Changing a minibinder against a DUF2116 family Zn-ribbon protein

The target is a DUF2116 family Zn-ribbon domain-containing protein from an unclassified Sediminibacterium.

Target sequence: MQENLKQCLHCTKKITGRTDKKFCSNHCRSSYHNILYGDRSNYMRRVNGLLMRNRKILSDLFELNRSGATIPLSELYLKGFSTSHFTHQQKKSGSLLLTYCYDYGYHFIGKDTVKIVQQFNSE

Starting binder sequence: SKEETLRRIRELREAARREAGKSREAARRLLRRFMEAQRFVGGDAELSQEFLRAFGVFQDEARPFQ

Here is the predicted structure of the unmutated complex.
């Protein structure tokens, strides 16, 4: 009798049968796919939700402060802004660093103040 | 619908590969299209994942104009 020594991709228990069998049970198949695709997709939903909330905060403040006034960082935090979530950053000349949530971003003026910008509108 | 939104996101990803690196104006037009499509993502996990992947392609291609 020839025994296949392959293991379930989820629980690592020995499995036998067809050479294309990857899981010892439907439960393990579902759990593996939940971890691989469900948890990752839920993480990406949370990340995108935070990015869109940040963007809305920036766009609303941008419209309220079109004269170019600086904005306290505490005002962003009170609205629920997350400085750890952004889509990209742009390093400009000198020490200027722009941080963007999609098409709206900001840079620091001082330790606790920022100026809000819109990407491609700084011509 | 979700299927239509997913198709549009995939079209945006391919358009980003072709056009986002061509000019500043092309990048600007694509960015507007991404923001229009975002409104239909809602809280859907698959759409969010695909949207973020497509936007990543856009950012990579548009880098010369940032």
């Amino acid at each position: 009798m020839q025994e296949n020594l392959k293991q379930c991709l989820h629980c690592t228990k020995k499995i036998t049968g067809r050479t294309d069998k990857k899981f010892c049970s439907n439960h393990c198949r579902s759990s593996y796919h939940n971890i691989l695709y469900g948890d990752r997709s839920n993480y990406m939903r949370r990340v995108n939700g935070l990015l869109m909330r940040n963007r809305k905060i920036l766009s609303d403040l941008f419209e309220l402060n079109r004269s170019g006034a600086t904005i306290p960082l505490s005002e962003l935090y009170l609205k629920g802004f997350s400085t750890s979530h952004f889509t990209h950053q742009q390093k400009k000349s000198g020490s200027l660093l722009l941080t963007y949530c999609y098409d709206y971003g900001y840079h620091f003026i001082g330790k606790d103040t920022v100026k809000i910008v819109q990407q491609f509108n700084s011509e | 619908s979700k299927e239509e939104t997913l198709r549009r996101i995939r079209e945006l990803r391919e358009a980003a590969r072709r056009e986002a690196g061509k000019s500043r104006e092309a990048a600007r037009r694509l960015l507007r299209r991404f923001m229009e499509a975002q409104r239909f993502v809602g809280g859907d996990a698959e759409l969010s994942q695909e949207f973020l992947r497509a936007f990543g392609v856009f950012q990579d291609e548009a880098r010369p104009f940032q």

All the structures and binding effects here come from computation, and it would take experiments to confirm them.

1. We begin with L52V, in the binder's third helix, where the leucine rests against M44 and N48 of a target helix. Summary for L52V: a predicted setback. The candidate cannot be placed on the target with confidence, so we have no new contacts to read. Valine is a carbon shorter and may fall short of that surface. The starting design remains the parent sequence, the one we build on and compare against.

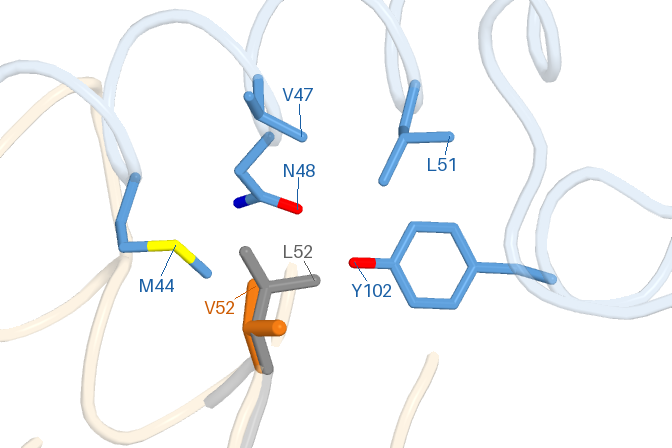
Binder change L52V near target M44 and N48, with the old side chain in gray, the new one in orange and target residues in blue. The close-ups each come from a single predicted structure, whose polar contacts are dashed; only those that persist from model to model count as bonds in the text.

2. Now take M35W/G43A. M35, in the second helix, touches the target's R55, Y102 and D103, while G43, in the following loop, hydrogen-bonds through its backbone to target R45. Carrying both changes, the binder is impaired in predicted binding relative to the parent sequence. No reliable pose emerges. Tryptophan may be too bulky, or the loop may need glycine's freedom to bend, and we cannot separate the two.

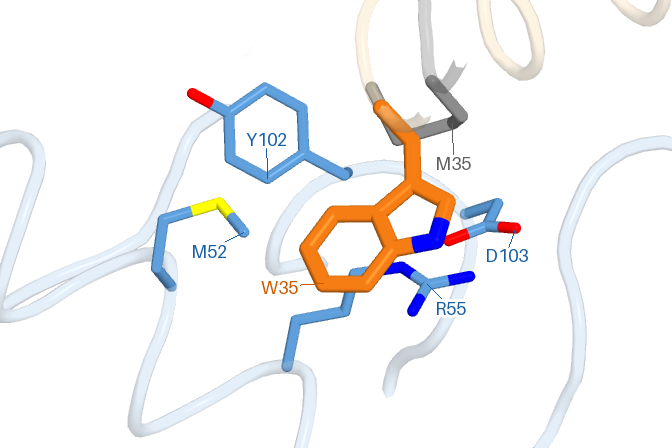
Binder change M35W beside target M52, R55, Y102 and D103.

3. S48Q/L52I alters neighbouring turns of the third helix. The serine touches target N48, and the leucine touches target M44 and N48. Computationally, this binder compares unfavorably with the parent sequence. Its position on the target is uncertain. Glutamine could crowd a spot that suits a small residue, but the isoleucine might also contribute. We keep neither.

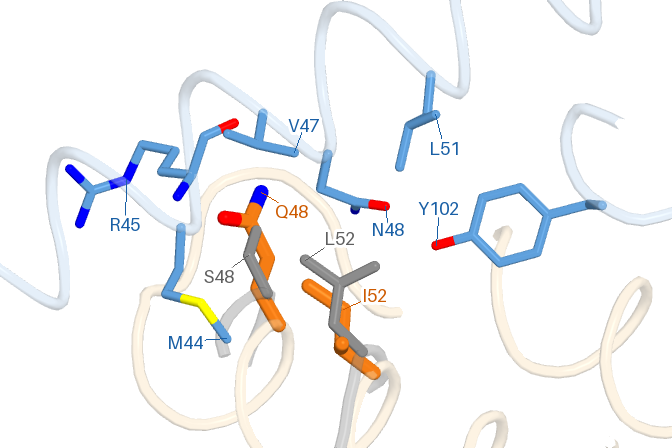
Binder changes S48Q and L52I near target M44, R45 and N48.

4. With F51I we replace an aromatic ring in the third helix that lies against Y102, in a target loop. The predicted consequence is that binding improves greatly. The isoleucine itself only grazes target N48, but binder Q38 gains a hydrogen bond to Y102, and binder F55 now reaches target H88. So the benefit seems indirect: removing the ring may let the surrounding residues settle more closely. F51I enters the parent sequence.

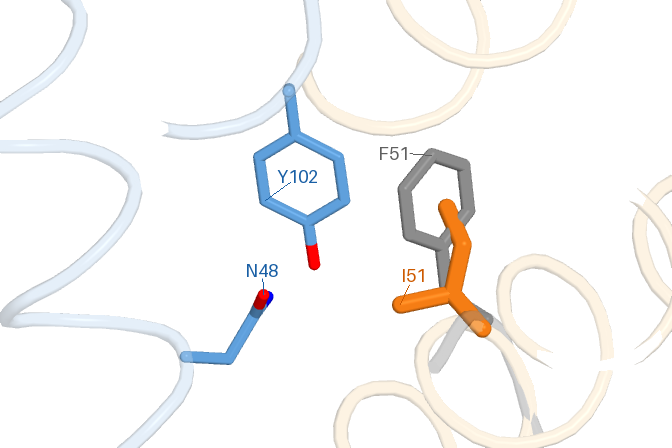
Binder change F51I with target N48 and Y102.

5. M35V shortens a second-helix methionine that, in this parent sequence, spans the target's M52, R55, Y102 and D103. With M35V, the binder is expected to hold the target far less avidly. Valine retains only the contact with R55. It is still hydrophobic, but it apparently lacks the reach of methionine's long, flexible chain. M35 stays.

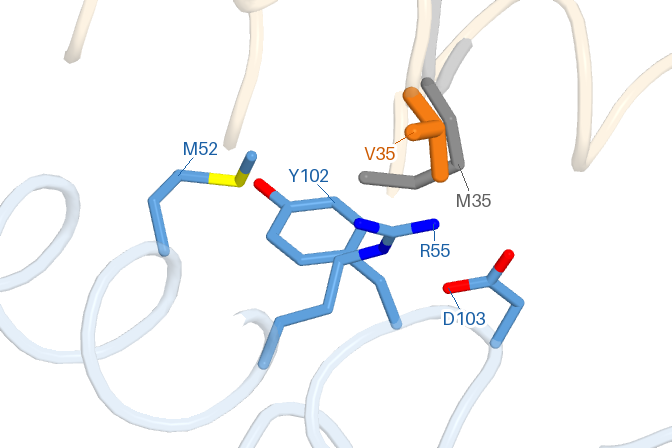
Binder change M35V among target M52, R55, Y102 and D103.

6. One turn back along that helix is L31A. The leucine sits against target loop residues D103 and F120. Summary for L31A: a large predicted setback. We no longer get a trustworthy complex. Alanine is comfortable in a helix, so the likelier problem is the lost hydrophobic bulk that covered part of the F120 ring. The leucine is retained.

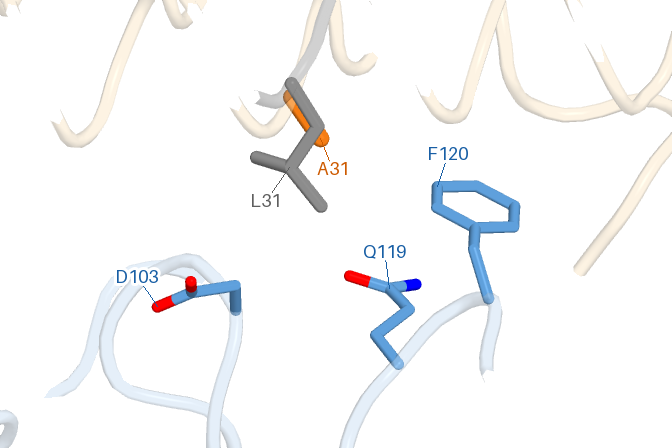
Binder change L31A, laid onto the parent sequence's pose, near target D103, Q119 and F120.

7. Next comes R24P/D44N. R24, early in the second helix, leans on target F120, and D44, in the loop after that helix, just brushes target R45. Carrying this pair, the binder is severely impaired in computed binding. Its placement becomes unreliable. Proline lacks the backbone NH that helices use for hydrogen bonding, and asparagine removes a negative charge near an arginine. Either could matter, and both are dropped.

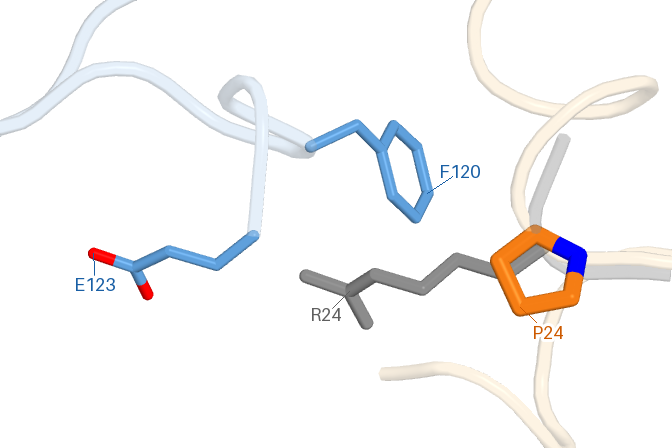
Binder change R24P, overlaid on the parent sequence's pose, beside target F120 and E123.

8. Q38L changes a second-helix glutamine that hydrogen-bonds to the target's N48 and Y102 and touches its M52. Computationally, the binder carrying Q38L compares favorably with the parent sequence. Leucine gives up those hydrogen bonds and nestles against M52 and Y102. Meanwhile binder S48 gains contact and a hydrogen bond with target N48, and binder M35 loses touch with M52. A methionine and a tyrosine ring make good hydrophobic partners, which probably explains the gain. We carry Q38L forward.

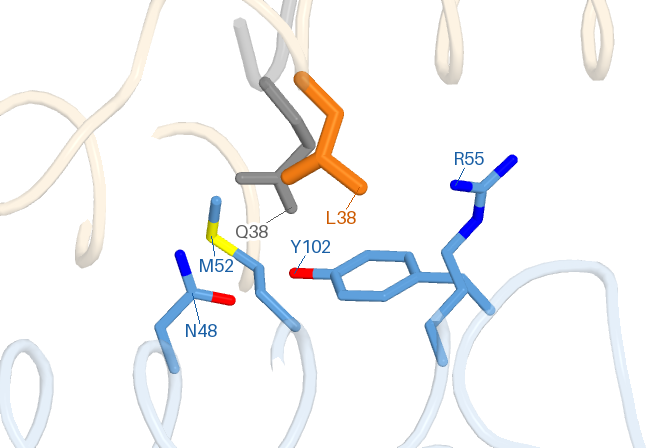
Binder change Q38L with target N48, M52, R55 and Y102.

9. Q59A/E61A puts two alanines into the third helix. Q59 touches and hydrogen-bonds to H88 on a target strand, whereas E61 has no lasting target contact. For this pair, the prediction is that binding improves. A59 still touches H88 without the hydrogen bond, A61 stays clear of the target, and binder Q66 picks up target Q119. The alanines may steady the helix or allow a closer approach, but we cannot credit either alone. Both join the parent sequence.

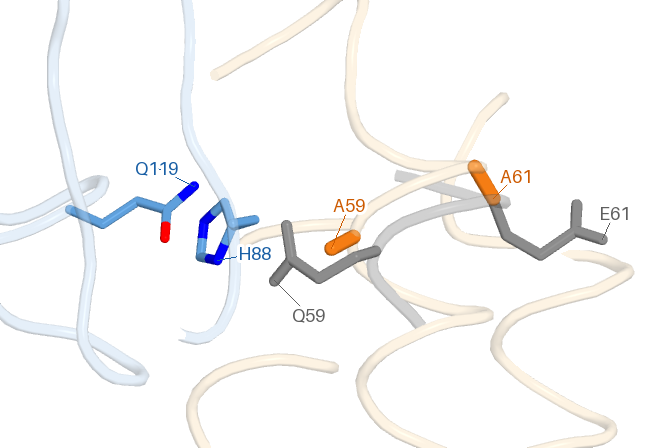
Binder changes Q59A and E61A, shown with target H88 and Q119.

10. R24K swaps one positive residue for another where the second helix meets target F120. With R24K, the binder is predicted to hold the target about as well as before. Lysine also lies against F120, although elsewhere the hydrogen bond from binder S48 to target N48 disappears. A long side chain seems sufficient here, without arginine's particular head group. The parent sequence keeps R24.

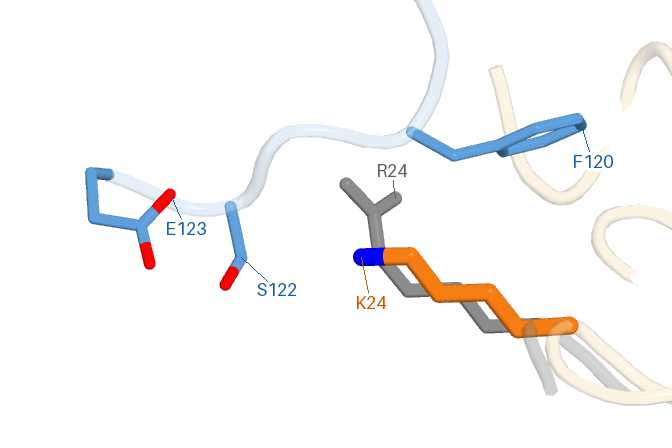
Binder change R24K next to target F120, S122 and E123.

11. F65L/Q66N takes us to the binder's C-terminus. F65 ends the third helix and only skims target F120. Q66 makes backbone hydrogen bonds to target strand residues Q90 and K92, and contacts Q90, Q119 and F120. Summary for F65L/Q66N: a major setback in predicted binding. There is no dependable pose to inspect. Asparagine has the same backbone groups but less reach, and leucine removes a ring that may position the tail. We cannot apportion the loss, and we discard both.

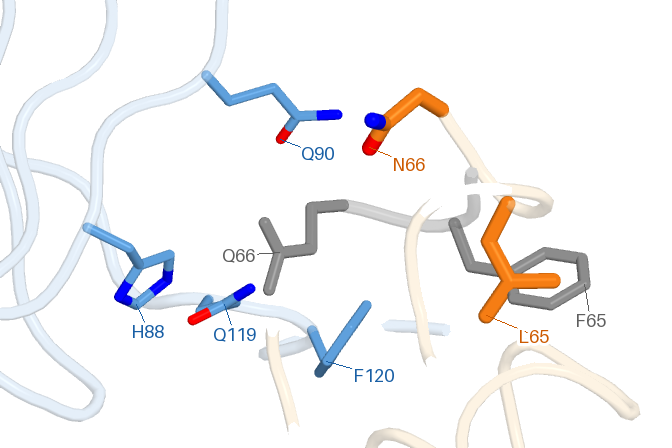
Binder changes F65L and Q66N, laid onto the parent sequence's pose, near target H88, Q90, Q119 and F120.

12. F58H changes another third-helix phenylalanine with only a glancing contact to target F120. Carrying F58H, the binder is strongly impaired in modelled binding relative to the parent sequence. It finds no well-defined place on the target. So faint a contact does not explain this. Perhaps F58 supports the binder's own hydrophobic core, where a smaller, polar ring would fit poorly. F58 stays.

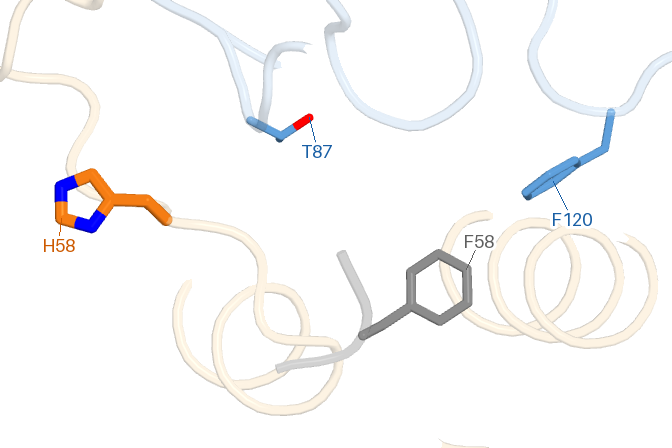
Binder change F58H, overlaid on the parent sequence's pose, with target T87 and F120.

13. We return to L52I, this time alone, with the leucine still facing target M44 and N48. Computationally, this binder performs comparably to the parent sequence. Isoleucine keeps those contacts and adds target V47 and L51, yet the wider footprint brings no clear gain, so we keep leucine. This casts suspicion on S48Q in candidate 3, although the parent sequence has changed since then.

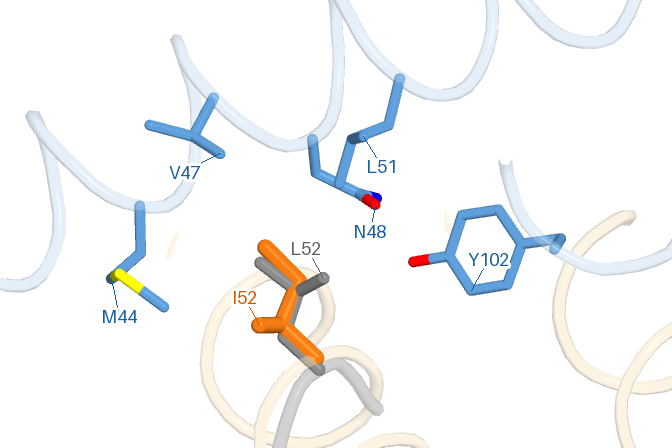
Binder change L52I against target M44, V47, N48 and L51.

14. Q49L makes a third-helix position hydrophobic where the glutamine touches target M44. Here the prediction is that binding holds. Leucine contacts both M44 and target R40. However, binder R53 now sits near the like charge of R40, and binder S48 loses its hydrogen bond to target N48. These small gains and costs may cancel, and we leave Q49 in place.

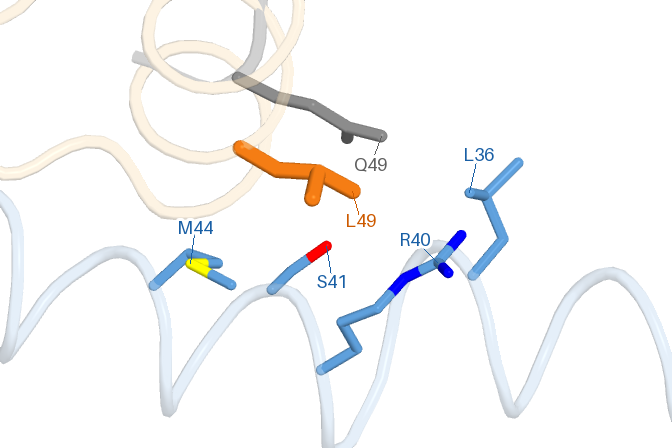
Binder change Q49L near target R40, S41 and M44.

15. F65M alters the phenylalanine that lightly brushes target F120, while leaving Q66 intact. With F65M, the binder is expected to bind far less avidly. Its docking is again uncertain, which the light contact does little to explain. Together with candidate 11, this suggests that a flat, rigid ring is needed here, possibly to hold the binder's tail against its own helices. We retain F65.

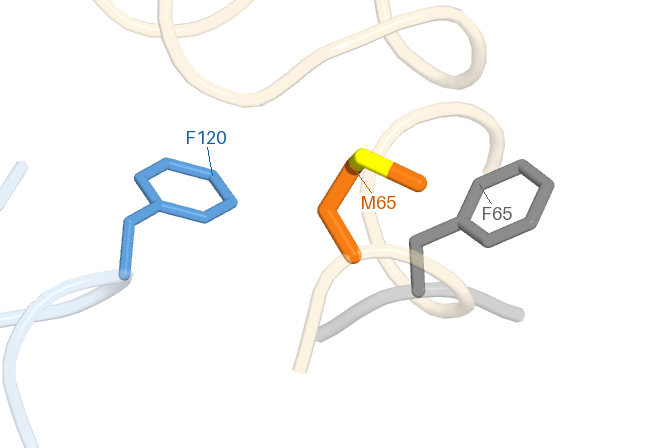
Binder change F65M beside target F120.

16. L38I rearranges the branching of the second-helix leucine that lies against target M52 and Y102. Summary for L38I: a neutral change in predicted binding. Isoleucine meets the same partners, while the hydrogen bond between binder S48 and target N48 is lost. Hydrophobic bulk of this size seems to matter more than its exact shape. The parent sequence stays as it is.

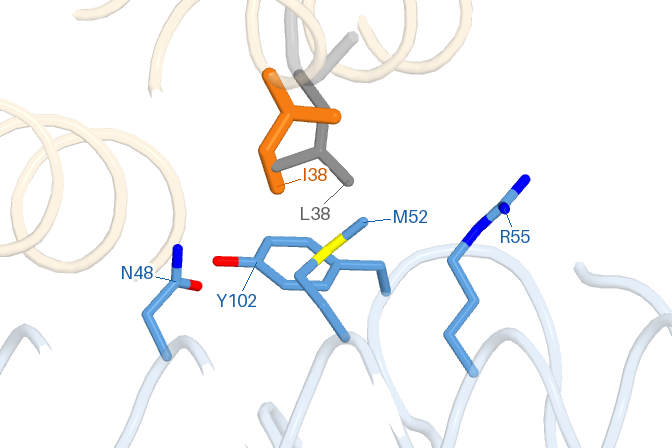
Binder change L38I among target N48, M52, R55 and Y102.

17. L52M puts an unbranched chain in place of the third-helix leucine facing target M44 and N48. Carrying L52M, the binder is essentially unchanged in predicted binding. Like isoleucine, methionine keeps those partners and extends to target V47 and L51. The site seems to accept several hydrophobic shapes of about leucine's size, whereas the smaller valine fared worse in the starting design. Leucine remains.

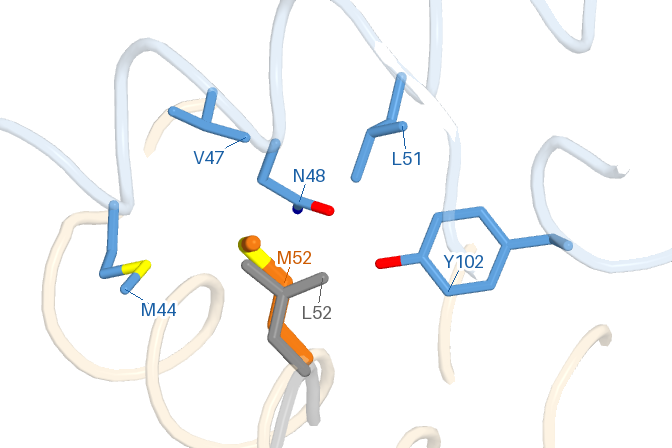
Binder change L52M against target M44, V47, N48 and L51.

18. F55I removes a third-helix ring that contacts T87 and H88 on a target strand, as well as Y102. Computationally, the binder carrying F55I compares very unfavorably with the parent sequence. No credible pose is found. Isoleucine is probably too compact to bridge the strand and the tyrosine. Notice that the same swap helped one turn away, at position 51, so we have to judge each ring by its surroundings. F55 is kept.

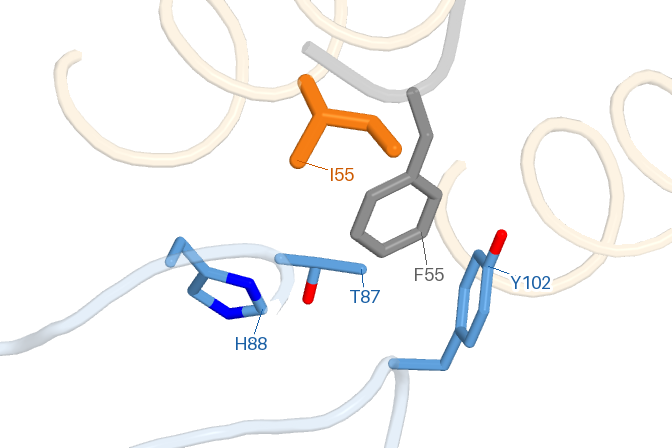
Binder change F55I with target T87, H88 and Y102.

19. M35E introduces a negative charge in the second helix, where methionine now touches target Y102 and D103. The computed consequence is that binding worsens sharply. The complex cannot be modelled with confidence. Although target R55 is nearby, glutamate would probably face repulsion from D103 and pay a price for shedding water beside the tyrosine. M35 stays, and its combination of reach and nonpolar character seems hard to replace.

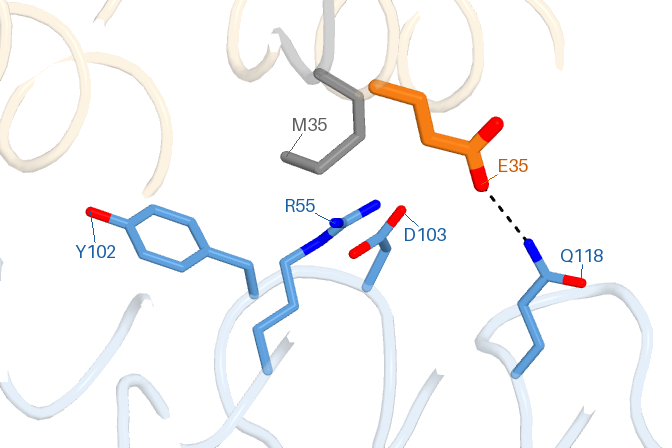
Binder change M35E near target R55, Y102 and D103.

The best design overall is candidate 9, which carries Q38L/F51I/Q59A/E61A. It is predicted to bind far better than the starting design, and its interface is modelled with confidence.

Final binder sequence: SKEETLRRIRELREAARREAGKSREAARRLLRRFMEALRFVGGDAELSQEILRAFGVFADAARPFQ

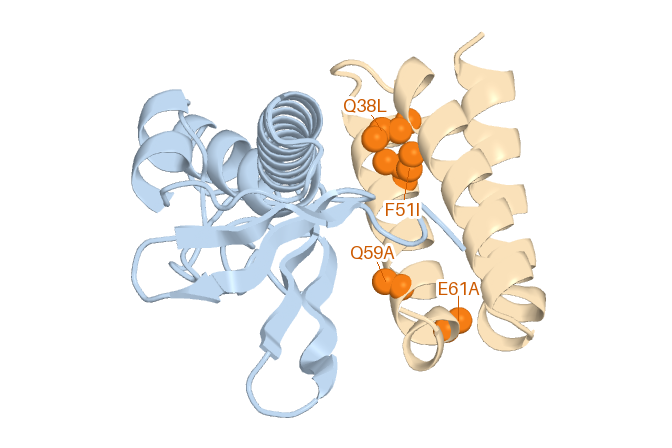
The whole final complex, with the target in pale blue, the binder in pale orange and the side chains that differ from the start as orange spheres.

So what does this target want from a binder? The predictions favor hydrophobic cover around its Y102 and F120. On the binder's second helix, that means leucine at 31 against D103, Q119 and F120, a long nonpolar methionine at 35 against Y102 and D103, and leucine or isoleucine at 38 against M52 and Y102. Arginine or lysine serves at 24, which joins binder A27 and R28 around F120.

On the third helix, the predictions favor isoleucine over phenylalanine at 51, but phenylalanine at 55, where it bridges the target's T87, H88 and Y102. Leucine, isoleucine or methionine suits position 52, facing the target's M44 and N48. Binder A45, S48 and Q49 line that same target helix, though the S48 hydrogen bond appears dispensable. Alanines at 59 and 61 are favored as a pair. The binder's F58 and F65 are worth keeping despite their faint target contacts, and Q66 ties the tail to the target's Q90 and K92 in the model.

The predictions argue against shrinking binder residues 31, 35 or 52, placing a negative charge at 35 beside target D103, or replacing the phenylalanines at 55, 58 and 65. Tryptophan at 35, proline at 24 and glutamine at 48 also deserve caution, although each was tried only alongside another change.